A binder for this site on the DUF6630 domain-containing protein from Chryseobacterium vrystaatense has to deal with mixed chemistry. A helix presents a phenylalanine among glutamines and acidic residues, while nearby strands and loops combine greasy side chains with charged and polar ones. The problem is to cover the nonpolar patches without leaving the polar groups around them short of partners.

The target sequence is: MEKYFRIVNLLIPNQLELDQMKLRLSKINEQPEIYIKDNSRMITKSDDYLWLAMVDLLIDNGYAFEIDWKENCKTAEDCINNLFKKYKIFLELHIDVDEETDPEEFFRIANRELEKLGNYRIYLIDINSDSYVFTVGKLDSVQELQFLDKRISIF

The starting binder, a 125-residue nanobody, is: QVQLVESGGGSVQAGGSLRLSCVASGDIRGYDLLGWFRQAPGKEREGVAALSLSTGKTYYADSVKGRFTVSLDNAKNTVYLQMNSLKPEDTALYYCAAIGDEPPPGGRPRAHYYWGQGTQVTVSA

The predicted pose of the binder on its target:
Amino acid sequence: MEKYFRIVNLLIPNQLELDQMKLRLSKINEQPEIYIKDNSRMITKSDDYLWLAMVDLLIDNGYAFEIDWKENCKTAEDCINNLFKKYKIFLELHIDVDEETDPEEFFRIANRELEKLGNYRIYLIDINSDSYVFTVGKLDSVQELQFLDKRISIF
Amino acid sequence: QVQLVESGGGSVQAGGSLRLSCVASGDIRGYDLLGWFRQAPGKEREGVAALSLSTGKTYYADSVKGRFTVSLDNAKNTVYLQMNSLKPEDTALYYCAAIGDEPPPGGRPRAHYYWGQGTQVTVSA
């Protein structure tokens, strides 16, 4: 649980939402069935259900998005711009890409633009699925997350 | 591709010190972090200390903060872990690691760890 608390401290700037996240994760850790039984991801006890629960809670609270790996880049861009609003980051991306550009390539292009603008990065929270779960953060915070868990990667 | 070779492990009494070394061969410039992980018997591998290759900022597990120091000698491509005030709970196999995103093979990005072989640290009560 200490690792998960350190991770969510880096992900959630709002103290009330952070405290609620920690309580829900603690409850799921004690009683996994409350999450596994009702979860839409078809999870079993053999899965890393705490990681998936954290991801679901981030998405539900607007701190992350999940899109299909073949999703169009305009949708990916809109998600990033909504994450900027949620995190109170005063940036807006508008990137022209070819229609054949997939979301992964788009995220890499967007990160190159963000590097020019400052120290924010788009990063993946890997759940071993056909989808991308992604969010934004400051480089130092994202690199601390990479140190804490191998399922964090920068596009 | 990077190869990592650790050295400096050994046995020491509680309160003692050790210095681990990790020589990286190959190009490390494409990685995000270079540092140290450990695995005690029956536990999962955990991060101990790492250094950002782009910013130089260091990161530590809470259990080692203030006792361990990670540093990099760029000229020798060597990352060090200075371990002071060692405790029995620090006993583990210590791995050097490089952390970064693999080039995608037409799929999703994922964090990739390149691991050394490990060096044993044993701390007696």

Residues are numbered sequentially along each chain, not by an antibody scheme. Every structure and outcome here comes from a prediction model, and no binding has been measured.

At the start, the nanobody's CDR1 and CDR2 loops meet the target helix running from L139 to L148, CDR3 reaches the neighbouring strands and loops, and the framework touches target R6. Each mutant carries one or more replacements in the nanobody and is compared with the baseline, the best design up to that point.

## Mutant 1: L33G, A50S, Y113L

In the starting nanobody, L33 rests against target Q143, Q146 and F147, and A50 also touches F147. Y113 lies against target K150 and hydrogen-bonds to the backbone of Q146 and K150. With L33G, A50S and Y113L together, the mutant ranks far worse, and the model cannot place it reliably. Less nonpolar cover for F147 and the missing tyrosine hydroxyl are both plausible causes.

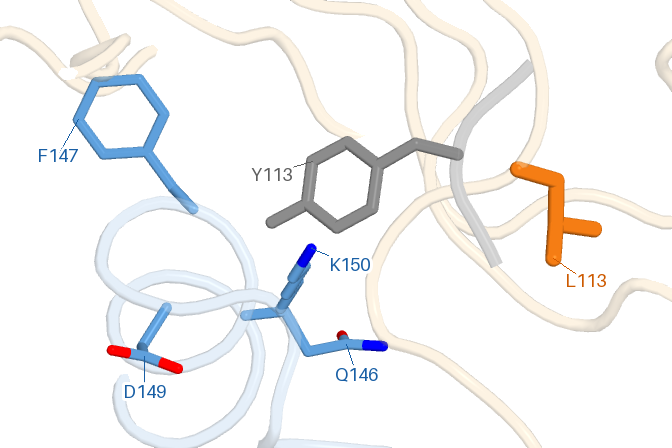
Y113L beside target Q146, F147 and K150, with the old side chain in gray, the new one in orange and target residues in blue. The close-ups each come from a single predicted structure, whose polar contacts are dashed; the text counts only contacts that most of the models share.

## Mutant 2: Y59N

Y59N shrinks a CDR2 tyrosine that lies across target Q143, E144 and F147 and hydrogen-bonds to the backbone of D140. Computed binding goes down sharply, and no dependable pose emerges. Asparagine can form hydrogen bonds, but it probably lacks the reach and the flat surface to cover this stretch of helix.

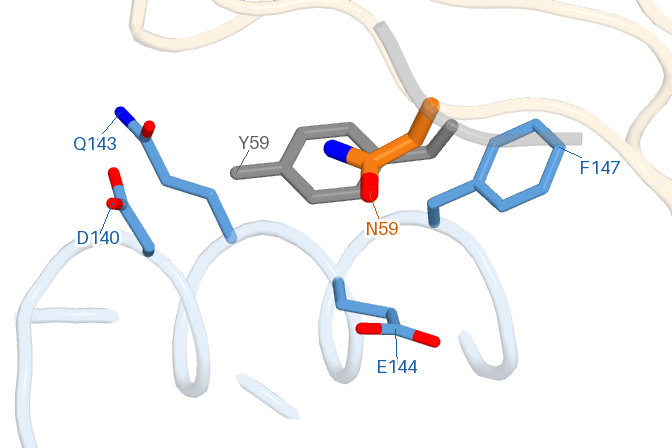
Y59N with target D140, Q143, E144 and F147.

## Mutant 3: Y113Q

Y113Q on its own swaps out the CDR3 tyrosine that contacts target K150 and the Q146 backbone. The replacement is predicted to diminish binding, and the docking becomes uncertain. Glutamine may be too short to lie along the lysine and still reach the backbone.

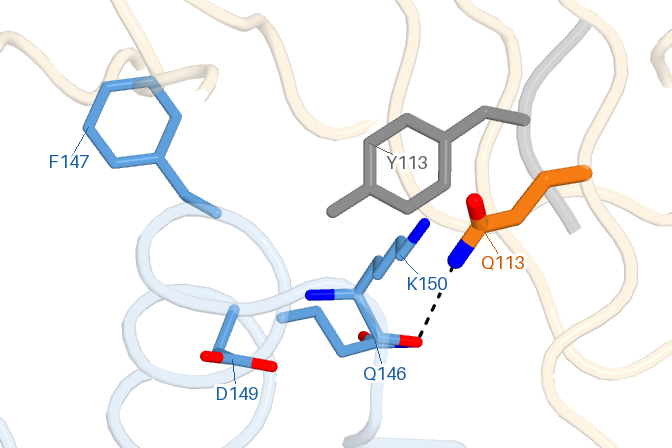
Y113Q near target Q146, F147, D149 and K150.

## Mutant 4: A50P, A111Q

A50P alters the alanine next to target F147, and A111Q the alanine against target K150. The pair ranks far worse, with no trustworthy complex to inspect. Proline could distort the strand leading into CDR2, or glutamine could crowd CDR3; this mutant cannot separate the two.

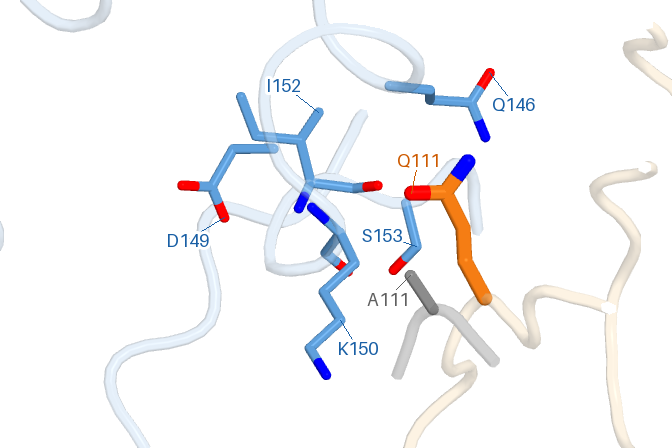
A111Q with target Q146, K150, I152 and S153.

## Mutant 5: S54L

S54L removes a CDR2 hydroxyl that hydrogen-bonds to target Q143. Computed binding stays about level, so the starting design remains the baseline. The leucine settles against target L139, and the backbone of nanobody D32 picks up a hydrogen bond to Q143. Meanwhile, nanobody P109 and A111 lose touch with target F155 and K150, respectively. The gains and losses appear to cancel.

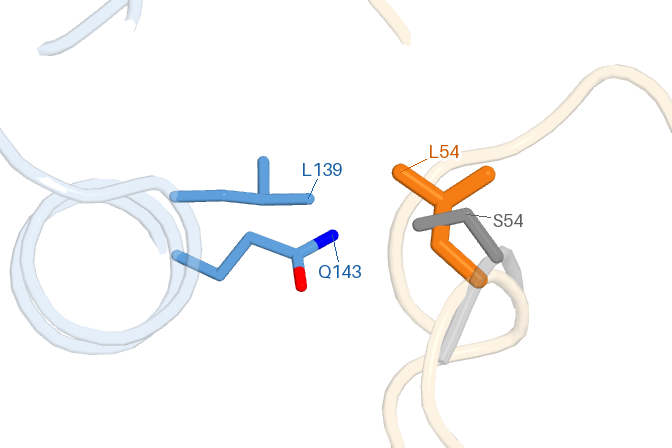
S54L beside target L139 and Q143.

## Mutant 6: S54N, Y59D, R108M

S54N changes the serine bonded to target Q143, and Y59D the tyrosine spanning the helix. R108M replaces a CDR3 arginine that leans on target Y132 and hydrogen-bonds to the S129 backbone. This combination is predicted to diminish binding greatly and yields no reliable pose. Y59D is a likely contributor, since it removes the ring and puts a negative charge near target D140 and E144, but its effect is not isolated.

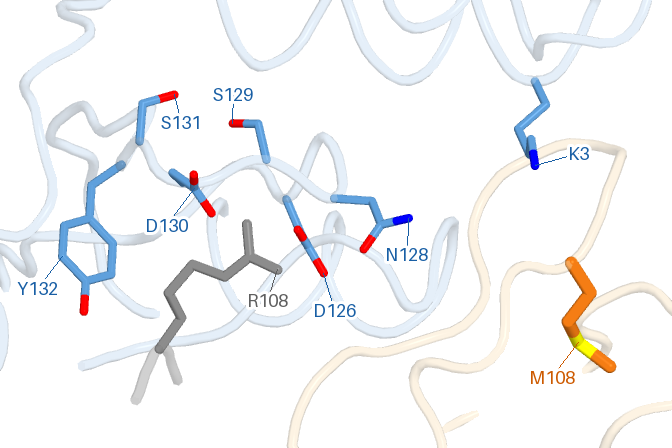
R108M near target D126, S129, S131 and Y132.

## Mutant 7: L33Y

L33Y enlarges the CDR1 leucine nestled among target Q143, Q146 and F147. The mutant ranks far worse, and its position on the target is unresolved. Leucine seems to fill this space closely, leaving little room for a longer, rigid ring.

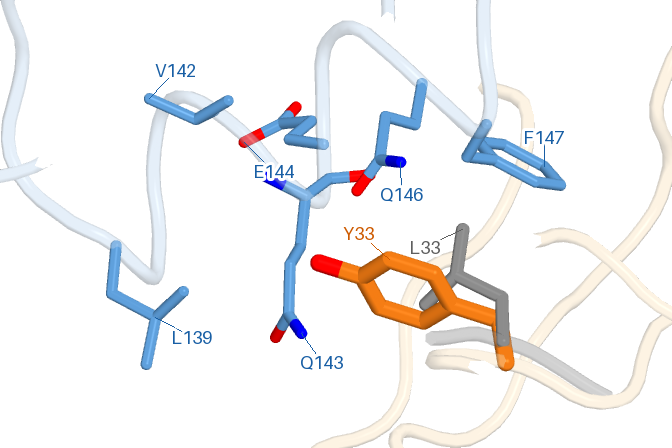
L33Y with target Q143, Q146 and F147.

## Mutant 8: D32Y, T55K, R108N

Nanobody D32 touches and hydrogen-bonds to target Q146, T55 only brushes L139, D140 and Q143, and R108 contacts S129 and Y132. After D32Y, T55K and R108N, computed binding goes down steeply and the model finds no convincing arrangement. With all three CDRs changed, this result alone does not identify the cause.

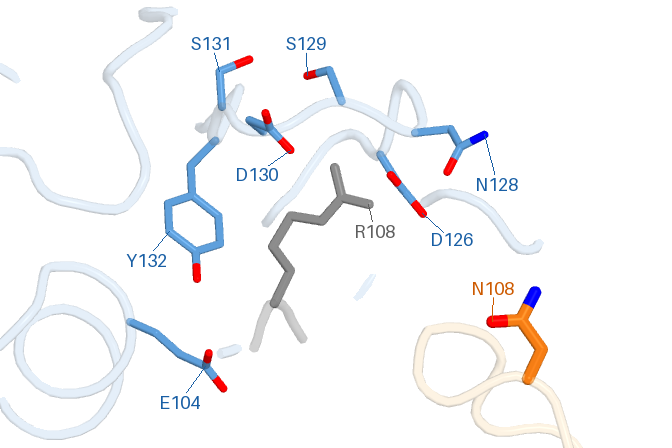
R108N near target D126, S129, D130 and Y132.

## Mutant 9: R108N

R108N now stands alone, replacing the arginine that meets target Y132 and the S129 backbone. It ranks better and becomes the baseline. The asparagine merely grazes target D126, and nanobody P109 loses its contact with target F155, so the contacts do not explain the gain. The result does suggest that mutant 8 suffered from D32Y, T55K or their combination with R108N.

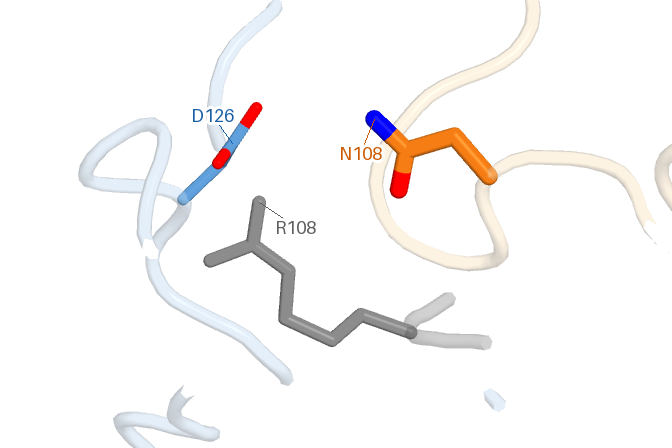
R108N beside target D126.

## Mutant 10: A111L

In the R108N baseline, nanobody A111 makes only glancing contact with target K150 and S153. A111L is predicted to diminish binding. The leucine does no more than brush K150, so the added nonpolar bulk apparently finds no pocket to fill.

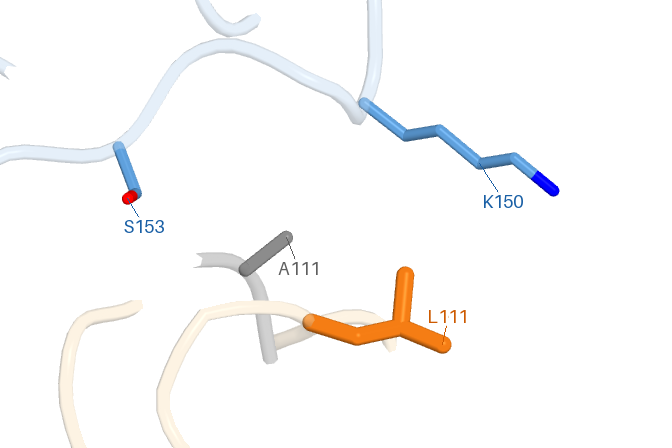
A111L with target K150 and S153.

## Mutant 11: L33Q, Y59H, Y113Q

L33Q and Y59H change two residues that cover target Q143 and F147, with Y59 also reaching D140 and E144. Y113Q replaces a tyrosine that now just rests on target K150. Computed binding goes far down, and no pose is well supported. Each replacement trades nonpolar surface for a more polar group, which may matter most around F147, although their shares are unknown.

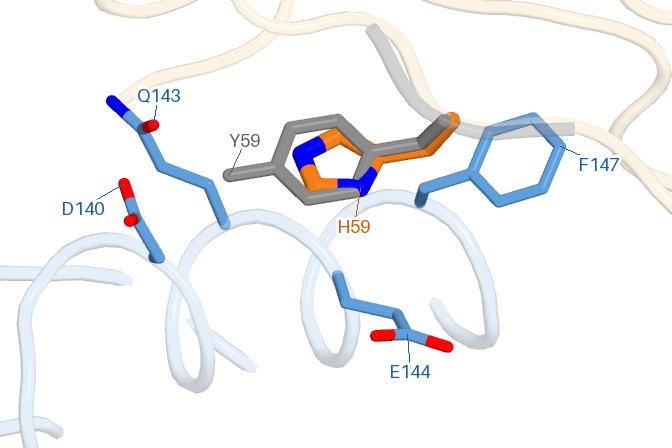
Y59H against target D140, Q143, E144 and F147.

## Mutant 12: Y113R

Y113R puts arginine in place of the tyrosine lying against target K150. This is predicted to boost binding, and it joins R108N in the baseline. The arginine keeps the K150 contact and restores a hydrogen bond to the backbone of target Q146. Backbone carbonyls near the end of a helix often lack partners, and arginine is a long donor that may reach them where glutamine falls short.

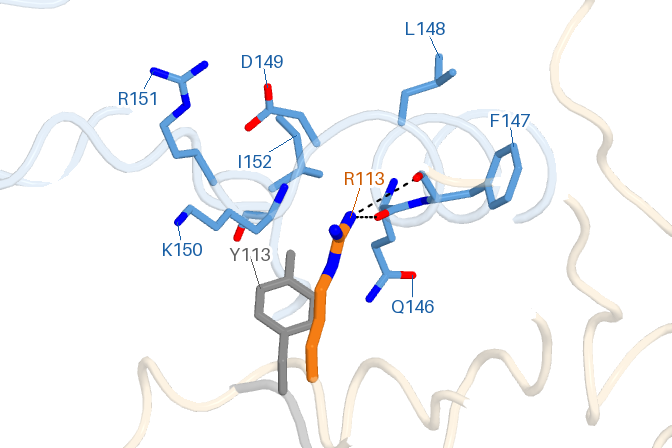
Y113R with target Q146, F147, L148 and K150.

## Mutant 13: A111L

A111L returns on the updated baseline, where the alanine has no persistent contact with the target. The mutant ranks worse. Leucine makes no lasting contact either, so the interface offers no explanation; an effect on the shape of CDR3 is one possibility.

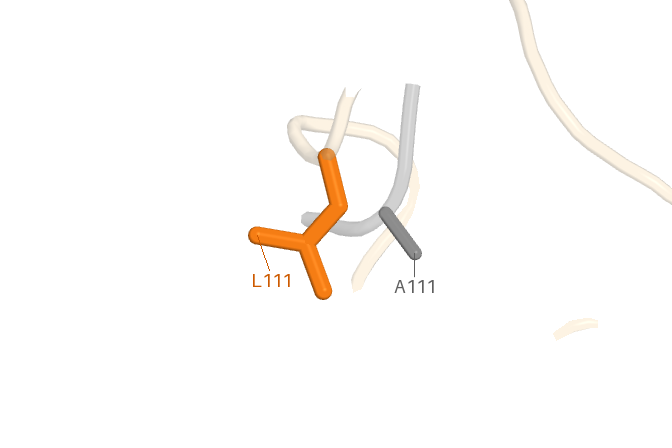
A111L, with no target residue close enough to draw.

## Mutant 14: D32N, N108K, R110K

D32N neutralizes the aspartate that touches and hydrogen-bonds to target Q146. N108K changes a residue with no stable target contact, and R110K one that skims target D126 and S129. Computed binding goes up, and all three are carried forward.

N32 keeps the bond to Q146, while K110 only brushes target S153. K108 lies against target L124 and Y132, forms a salt bridge with D126 and hydrogen-bonds to the backbone of S129 and S131. Nanobody D101 gains hydrogen bonds to target Q146 and the I154 backbone, and P109 regains F155. Lysine's slender chain and charged tip look well suited to this partly greasy, partly acidic spot, but the credit belongs to the set. Charge alone is an unlikely explanation, since removing arginine from position 108 also helped.

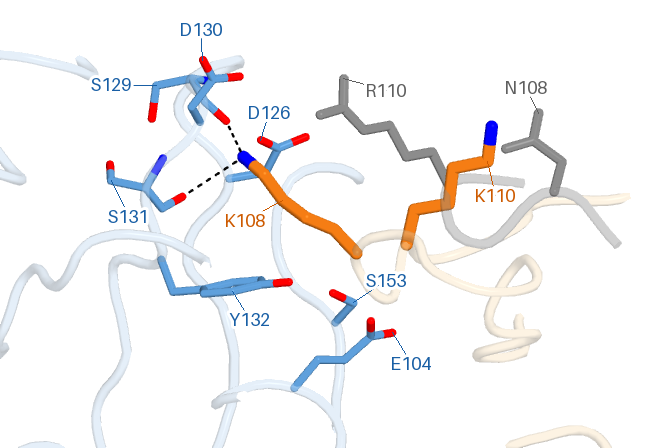
N108K and R110K with target D126, S129, S131, Y132 and S153.

## Mutant 15: K57S

K57S shortens a CDR2 lysine that lies against target D140. The mutant ranks about the same and is not kept. The serine hydrogen-bonds to D140, as do nanobody T55 and Y59. Nanobody F37 gains contact with target F147, while P109 loses target E104. Neutral donors seem able to serve D140 about as well as lysine does.

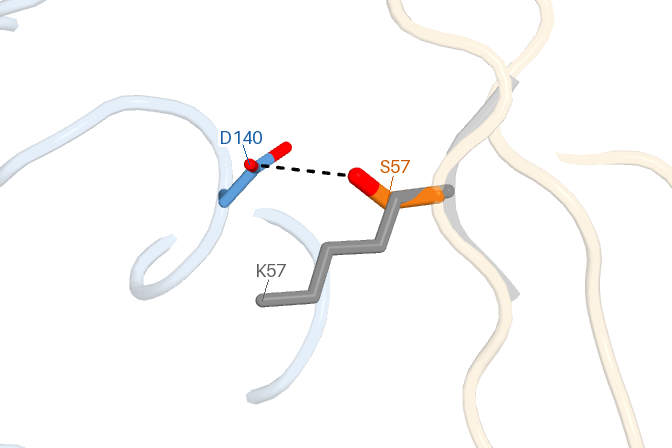
K57S beside target D140.

## Mutant 16: S52E, K108F

S52E replaces a serine hydrogen-bonded to target Q143. K108F replaces the lysine engaging target L124, D126, S129, S131 and Y132. Together they are predicted to diminish binding severely, leaving the pose in doubt. Glutamate brings bulk and negative charge toward an acidic helix, and phenylalanine cannot make lysine's polar bonds. Either could be responsible.

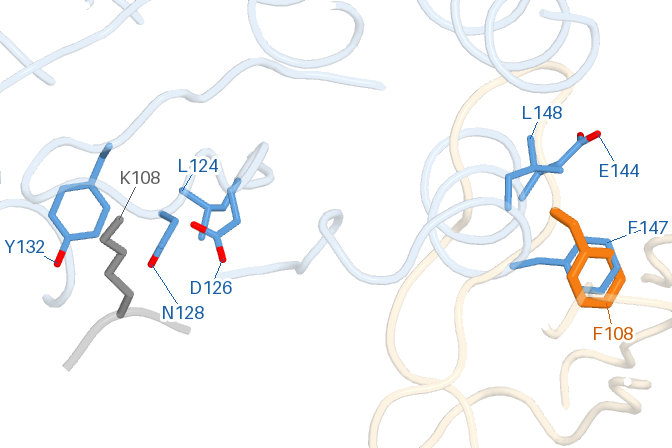
K108F with target L124, D126 and Y132.

## Mutant 17: Y59W, G107T, R113Y

Y59W enlarges the tyrosine spanning target D140 to F147, and G107T changes a glycine that grazes target E104 and R108. R113Y reverts the arginine that touches target K150 and by now bonds to the backbone of both Q146 and F147. The mutant ranks worse.

W59 still covers the helix but hydrogen-bonds to E144 instead of the D140 backbone, and T107 remains peripheral. Y113 keeps K150 and the Q146 bond but misses F147, and nanobody P109 loses target E104. The reversion may contribute, in line with mutant 12, though tryptophan and threonine cannot be judged separately.

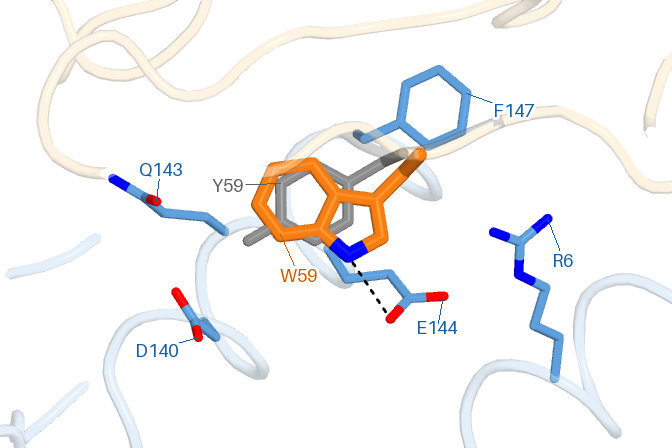
Y59W with target D140, Q143, E144 and F147.

## Mutant 18: G100R, P104G

Both G100R and P104G lie in CDR3, where G100 has no consistent target contact and P104 only skirts target E104 and R108. Computed binding goes up, and both replacements are kept. Neither new residue holds a contact with the target, but nanobody P109 shifts from target E104 to I154. The benefit may be indirect, through the way the loop folds, and cannot be assigned to either replacement.

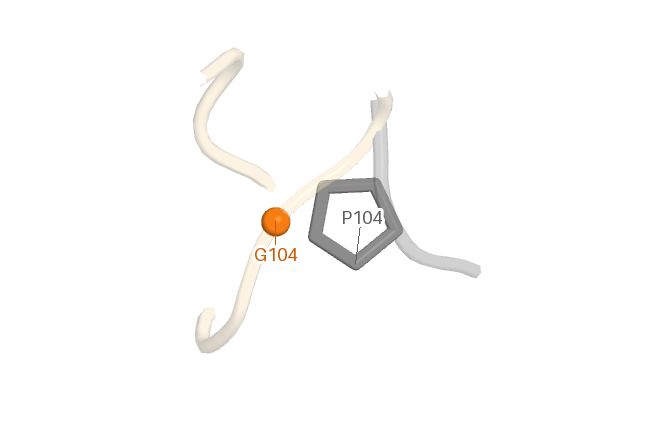
P104G, with no target residue near enough to be shown.

## What the target wants

Mutant 18 is the best design overall. It carries D32N, G100R, P104G, R108K, R110K and Y113R, ranks far better than the start and has a confidently predicted interface.

Its sequence is: QVQLVESGGGSVQAGGSLRLSCVASGDIRGYNLLGWFRQAPGKEREGVAALSLSTGKTYYADSVKGRFTVSLDNAKNTVYLQMNSLKPEDTALYYCAAIRDEPGPGGKPKAHRYWGQGTQVTVSA

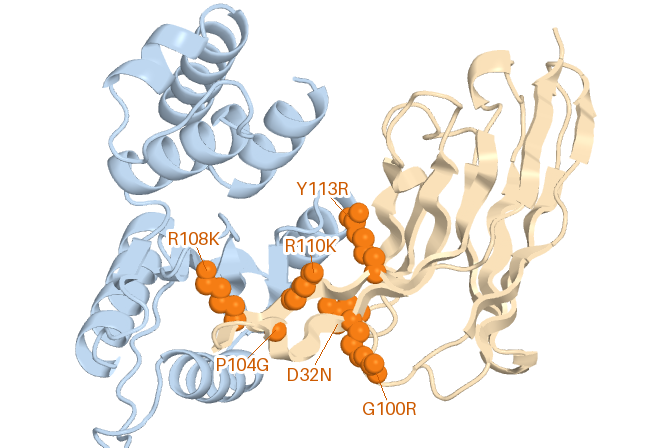
The final complex, with the target in pale blue, the nanobody in pale orange and side chains that differ from the start as orange spheres.

The predictions favor a close nonpolar fit around target F147: leucine at nanobody position 33, alanine at 50 and tyrosine at 59, with the evidence for alanine coming only from combined replacements. Small polar side chains serve the flanking glutamines, with nanobody N32 bonding to target Q146 and S52 to Q143. Positions 54 and 57 appear more tolerant. The framework's Y60 and D62 hold target R6, though neither was varied.

In CDR3, the model favors arginine at 113, a long donor for the backbone of target Q146 and F147. Lysine at 108 fits against target L124 and Y132 and bonds to the S129 and S131 backbone; its salt bridge to D126 is absent from the final model. Nanobody D101 and P109, both unchanged, engage target S153 and I154.

The predictions argue against tyrosine at 33, asparagine at 59, glutamine at 113 and leucine at 111. More tentatively, they discourage stripping nonpolar cover from target F147 or pointing new acidic side chains toward target D140 and E144.